Designing a minibinder against a MIP18 family-like protein

The target was a MIP18 family-like domain-containing protein from Thermoproteota: MSSEDVKKKIIDLLKTVYDPEIPINIYDLGLVYNIEVEGNTINVTLGLTTPFCPMAFMVVQQAEHILKQSFPDKEIKVNLDLERIWNPQMMTEEGRRLFKILYGYDPAEKTA

The starting design was a helical minibinder of 89 residues: SRRKRGMLFMAALILRAHGLGLETFRRLRRDLIREEPRAEELFEEAAGGEDVDDVLEELLDEAEEFASAFRNVSPEQFKRAVLRDFFGQ

This is the structural model for those sequences.
Amino acid sequence: MSSEDVKKKIIDLLKTVYDPEIPINIYDLGLVYNIEVEGNTINVTLGLTTPFCPMAFMVVQQAEHILKQSFPDKEIKVNLDLERIWNPQMMTEEGRRLFKILYGYDPAEKTA
Amino acid sequence: SRRKRGMLFMAALILRAHGLGLETFRRLRRDLIREEPRAEELFEEAAGGEDVDDVLEELLDEAEEFASAFRNVSPEQFKRAVLRDFFGQ
């Protein structure tokens, strides 16, 4: 598999991991800040919608688990970034569409 | 509150992930209070009326299962997040 193929598979797997407070996957919420595939190592950097919420920490564990299952021969490193504050503008177009369906408004429109 | 208890649990997760313990927590807490004196009440409230050190030791035990995901989160990042989220800094 090429590095691009691996990255695509990682994105698809992360789309199955959901935020416990906003029921949208973490990729469409814009919480996947970086994906690096270097040789036999996969590095993923994640954010949180709500730092210091204990349930939010389980999202990191879920992401690590699903990646380890799909790439058992690779070293998986899932990192948190606490410096960047999540905001609705970070969502993908799909994330904003899903948010509007669920909550009735586009949160990025009102804060832009 | 949940955010305040979550802050202590994140400290425990980070410390556990680095093989660190109560001595480092005391240093981290002291440094935070030096920079932001209101952090003293934050830690006391997060402990819910119990001794902050005792609560942290219990959380370190609970943190073992989850700590591996926090291996690359530094104590400095934790400190900045606390100052930002609780004190607007």

All structures and effects on binding described here came from computational prediction, not from laboratory measurement.

At the start, binder Met7 and Met10 in helix 1 joined Phe78, Ala81, Val82, Asp85 and Phe86 in helix 5 around Phe52, a target loop residue. Binder helix 4 lay against Val60 and Gln61 of a target helix, and the loop after it met the target strand at Asn79 and Leu80. Binder Arg2 and Arg80 formed salt bridges with target Glu21 and Glu83, respectively.

1. D85H replaced an aspartate in binder helix 5 that rested against target Phe52. The substitution was predicted to strengthen binding and was kept. His85 touched target Pro51, Phe52 and Ile85 and hydrogen-bonded to the backbone of target Leu82. A largely neutral ring probably suited this nonpolar patch better than a carboxylate. Contacts also shifted elsewhere, including a new salt bridge from binder Arg71 to target Glu64.

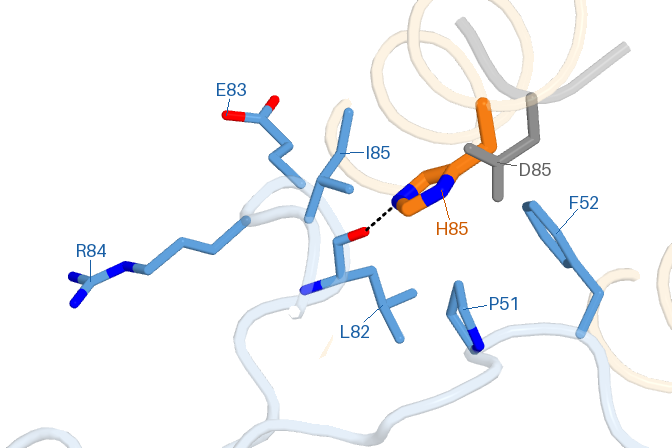
D85H, with the old side chain in gray, the new in orange, and target Pro51, Phe52, Leu82, Glu83, Arg84 and Ile85 in blue. Only one of the repeated predictions is pictured each time, with dashes for its possible hydrogen bonds; the discussion ignores those that don't recur across predictions.

2. R34E reversed a charge in binder helix 2, where the arginine had no consistent contact with the target. Predicted binding was essentially unchanged, and the substitution was dropped. The glutamate found no lasting partner either, which probably explained the indifference.

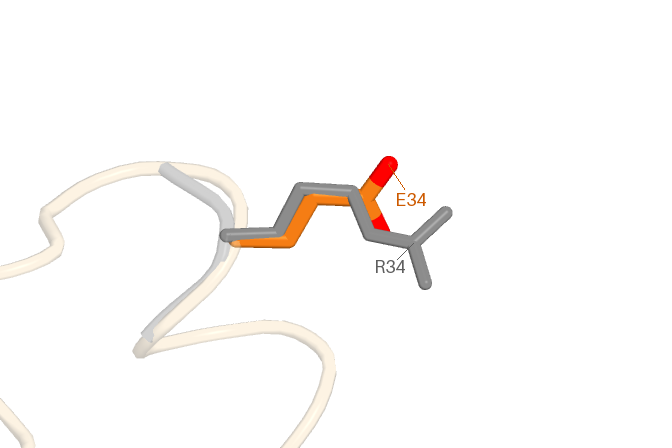
R34E, with no target residue near enough to draw.

3. A81F put an aromatic ring in place of a helix 5 alanine that touched target Leu82. This candidate was predicted to destabilize the complex and was set aside. It could not be placed reliably on the target, so crowding by the ring was only a plausible explanation.

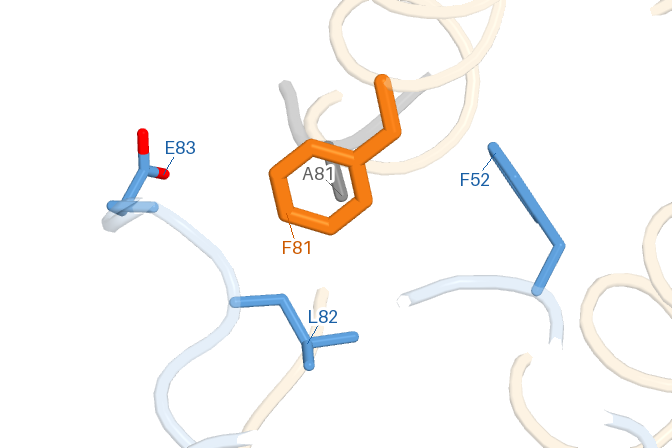
A81F beside target Phe52, Leu82 and Glu83.

4. In helix 5, R84E replaced a binder arginine that lay against target Glu83 and Ile85 and hydrogen-bonded to the former's backbone. Binding was predicted to weaken, so arginine stayed. The modelled arrangement was uncertain, but a negative charge beside target Glu83 may have been repelled.

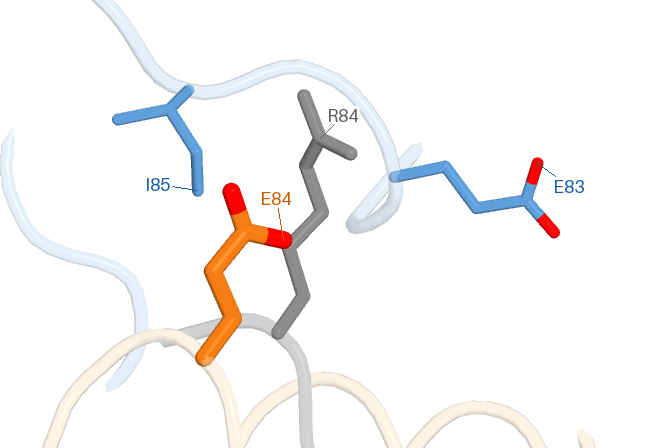
R84E with target Glu83 and Ile85.

5. F70L shrank a helix 4 side chain that contacted target Ala56, Phe57 and Leu80. Predicted to stabilize the complex, this candidate became the best design so far. Leu70 only grazed target Val60 and Leu80, while binder Leu13 gained contact with target Phe57. Removing bulk may have let the surrounding helices settle more comfortably.

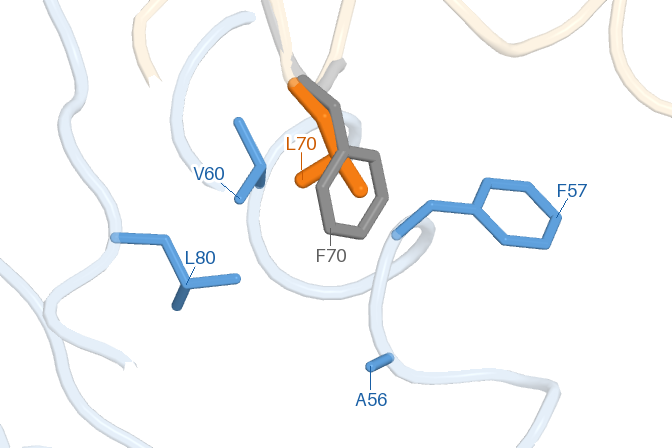
F70L among target Ala56, Phe57, Val60 and Leu80.

6. F86L made the same exchange in helix 5, where the binder's ring met target Phe52. It was predicted to weaken binding and was discarded. Leu86 still reached target Phe52, but binder His85 no longer did. The aromatic ring probably offered better packing and helped position its neighbor.

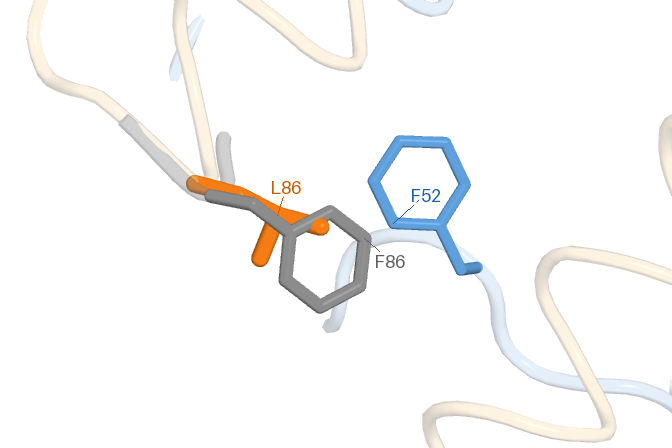
F86L next to target Phe52.

7. F66H changed a helix 4 phenylalanine that leaned on target Phe57. The substitution was predicted to strengthen binding, and it joined D85H and F70L. His66 preserved that contact and added a hydrogen bond to target Gln61. A polar ring seemed well suited to a spot bordered by both an aromatic group and an amide.

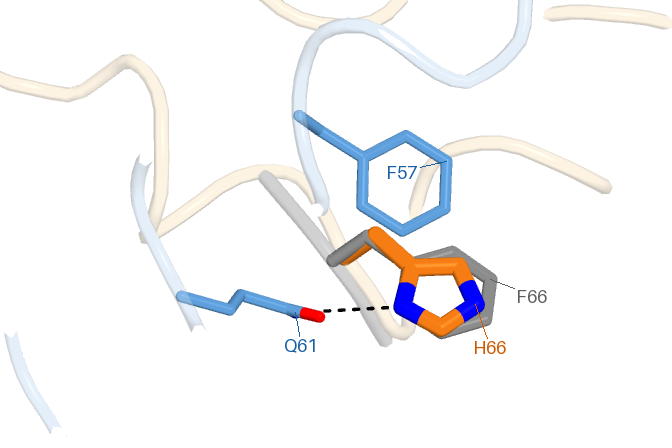
F66H with target Phe57 and Gln61.

8. L70F restored the original helix 4 residue where leucine lightly brushed target Val60 and Leu80. The reversal was predicted to destabilize the complex, so leucine remained. Phe70 again touched target Ala56, Phe57 and Leu80, and binder Arg84 gained packing against target Glu83. These added contacts did not explain the result; perhaps accommodating the ring introduced strain.

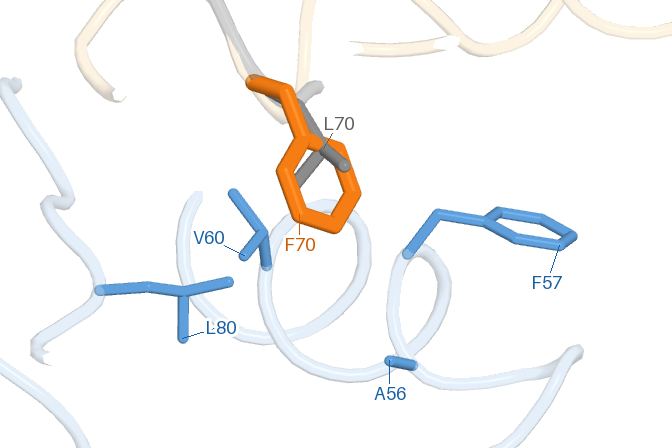
L70F among target Ala56, Phe57, Val60 and Leu80.

9. A69L enlarged a helix 4 alanine seated against target Phe57 and Val60. Binding was predicted to weaken, and the candidate was not kept. Leu69 additionally reached target Gln61, and binder Asn72 gained a hydrogen bond to target Asn79. However, binder His66 lost its bond to target Gln61, and binder Phe9 left target Pro54. The larger side chain may have displaced its neighbors.

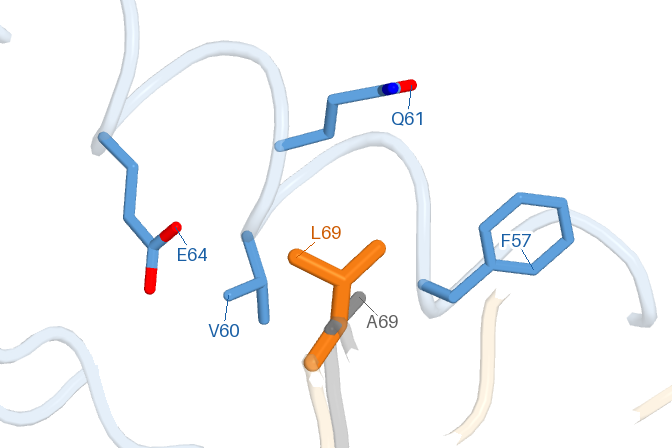
A69L facing target Phe57, Val60, Gln61 and Glu64.

10. G6P and A81P were made together. Binder Gly6 in helix 1 had skimmed target Phe52 and Pro54, while Ala81 in helix 5 touched target Leu82 and Glu83. The pair was predicted to destabilize the complex greatly and was dropped. Both prolines contacted target Phe52, but binder Phe9 and Leu13 lost target Phe57, and binder Met10 lost target Leu82. Proline cannot donate a backbone hydrogen bond and may have distorted either helix, though the two effects could not be separated.

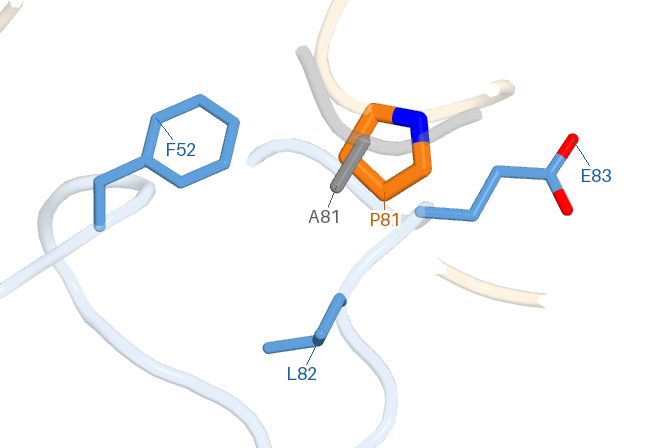
A81P with target Phe52, Leu82 and Glu83.

11. G6L altered only that helix 1 glycine, close to target Phe52 and Pro54. It was predicted to weaken binding sharply, so glycine stayed. Leu6 pressed against target Pro54, and binder Gln77 and Ala81 gained contacts. Meanwhile, binder Phe9 and Leu13 lost target Phe57, and binder His66 lost its bond to target Gln61. Helix 1 probably needed the close approach that glycine allowed.

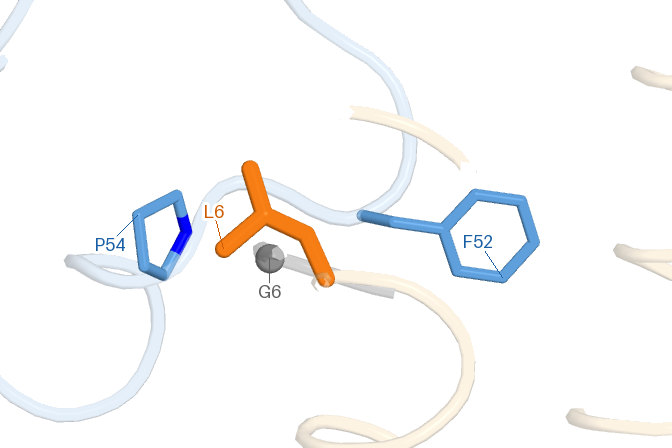
G6L beside target Phe52 and Pro54.

12. N72D replaced a binder loop asparagine that touched target Asn79 and hydrogen-bonded to the backbone of target Val78. The candidate was predicted to destabilize the complex severely and was discarded. Asp72 kept the Asn79 contact on the target but lost the hydrogen bond. Unlike an amide, a carboxylate cannot donate to a backbone carbonyl, so it likely left an unsatisfied charge against the strand.

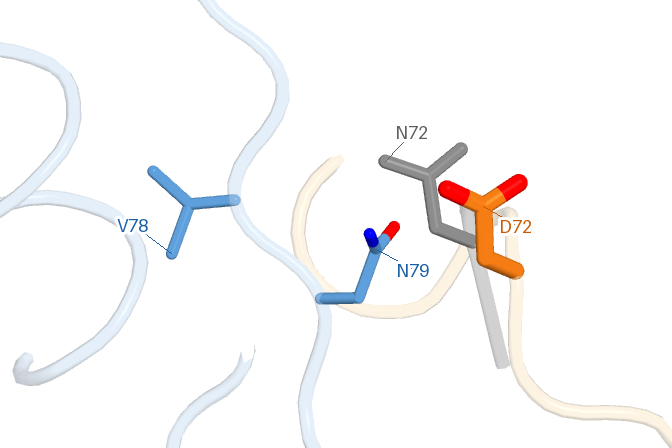
N72D with target Val78 and Asn79.

13. L13P and N72S together changed a helix 1 leucine touching target Phe57 and the same loop asparagine beside target Val78 and Asn79. The pair was predicted to strengthen binding, and both were carried forward. Ser72 touched target Asn79 and hydrogen-bonded to the backbone of target Leu80, while binder Pro13 made no persistent target contact. Binder Phe9 lost target Phe57, and binder His66 lost its bond to target Gln61, suggesting that this bond was dispensable. A small, neutral hydroxyl may have suited the strand, but neither substitution could be credited alone.

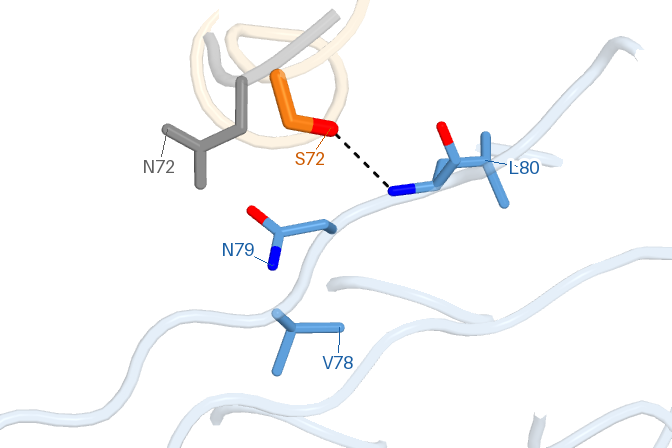
N72S alongside target Val78, Asn79 and Leu80.

14. E65S removed a helix 4 charge that only just reached target Gln61. The predicted stability of the complex stayed about level, leaving the best design so far in place. Serine made the same glancing contact, so the position probably contributed little.

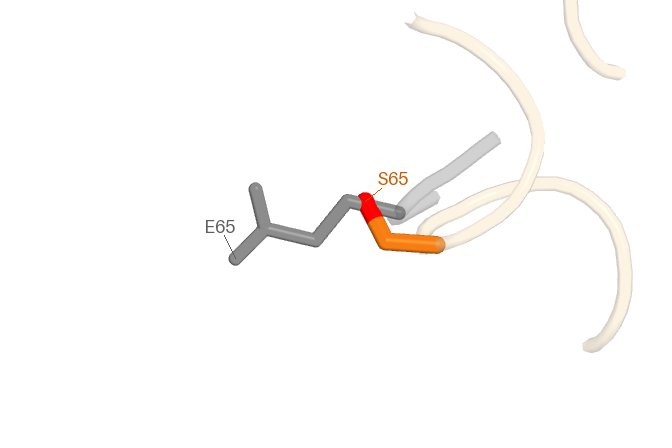
E65S, with no target residue close enough to show.

15. M7F and I14R both altered helix 1, where binder Met7 lay against target Phe52 and binder Ile14 grazed target Leu82. Together they were predicted to weaken binding greatly, and neither was kept. No dependable bound arrangement emerged. A rigid ring in a crowded site, a charge near nonpolar surface, or both could have been responsible.

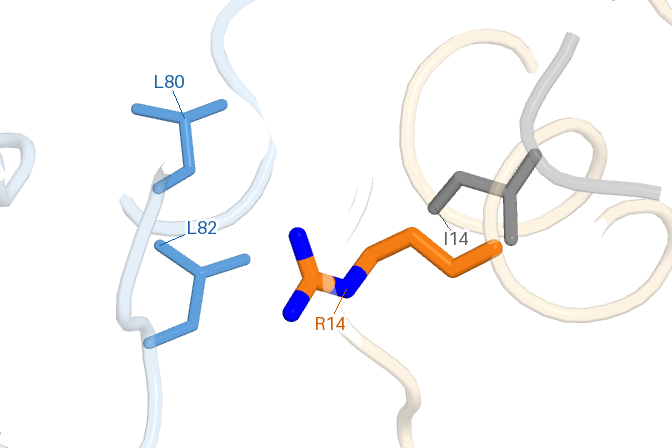
I14R near target Leu80 and Leu82.

16. F78L replaced another helix 5 ring in contact with target Phe52. Predicted binding was about the same, and phenylalanine was retained. Leu78 made only faint contact with target Phe52 and Leu82, suggesting that close aromatic packing was not essential here.

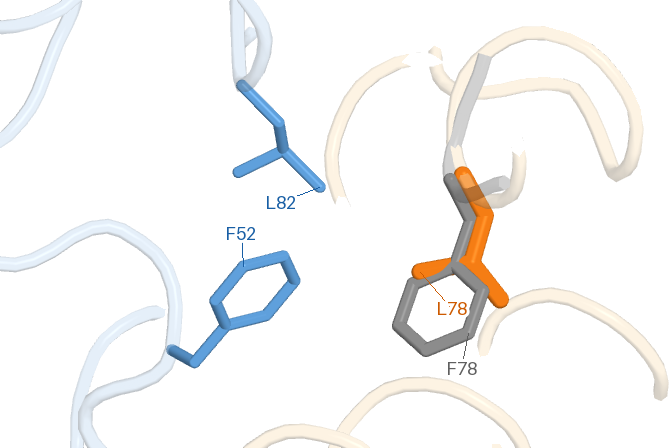
F78L with target Phe52 and Leu82.

17. F86V put a short, branched side chain where the helix 5 ring met target Phe52. This was predicted to destabilize the complex and was not adopted. Val86 still touched that residue, but binder Met7 no longer did, and binder Arg84 lost target Ile85. As with leucine, removing the ring seemed to loosen the surrounding cluster.

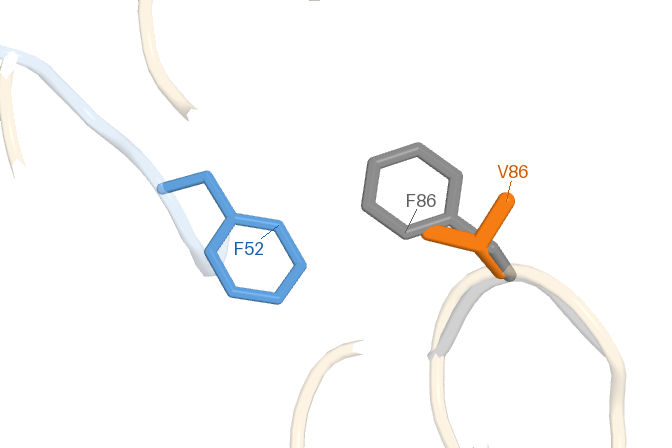
F86V next to target Phe52.

The best design overall was candidate 13, carrying L13P, F66H, F70L, N72S and D85H: SRRKRGMLFMAAPILRAHGLGLETFRRLRRDLIREEPRAEELFEEAAGGEDVDDVLEELLDEAEEHASALRSVSPEQFKRAVLRHFFGQ

Together, these substitutions were predicted to strengthen binding greatly over the start, and the interface was modelled with confidence.

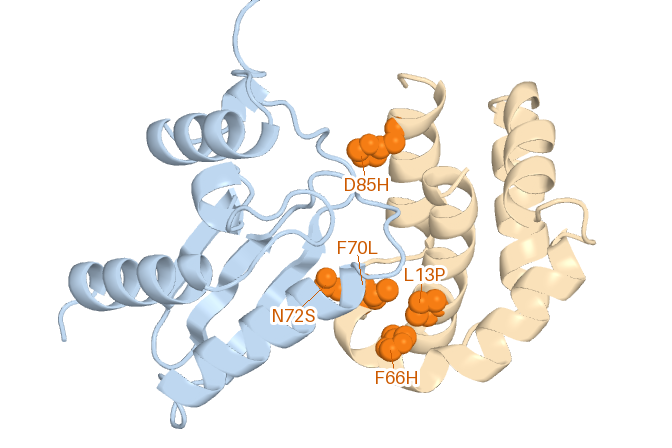
The final complex, with the target in pale blue, the binder in pale orange and side chains that differ from the start as orange spheres.

The predictions favored a mostly nonpolar cradle around target Phe52, built from binder Met7, Met10, Phe78, Val82, His85 and Phe86. Within it, position 86 preferred an aromatic ring, position 85 preferred histidine to aspartate, and position 78 tolerated leucine. Nearby, binder Arg80 and Arg84 complemented target Glu83. Against the target helix, the favored binder residues were histidine at 66, a small alanine at 69 and leucine at 70. At the target strand, binder position 72 did best with a neutral side chain able to hydrogen-bond to the backbone.

The predictions argued against added bulk at binder positions 6, 69 and 81, phenylalanine at 70, and negative charge at 72, 84 and 85. They also disfavored G6P with A81P and M7F with I14R, although those substitutions were assessed only as pairs.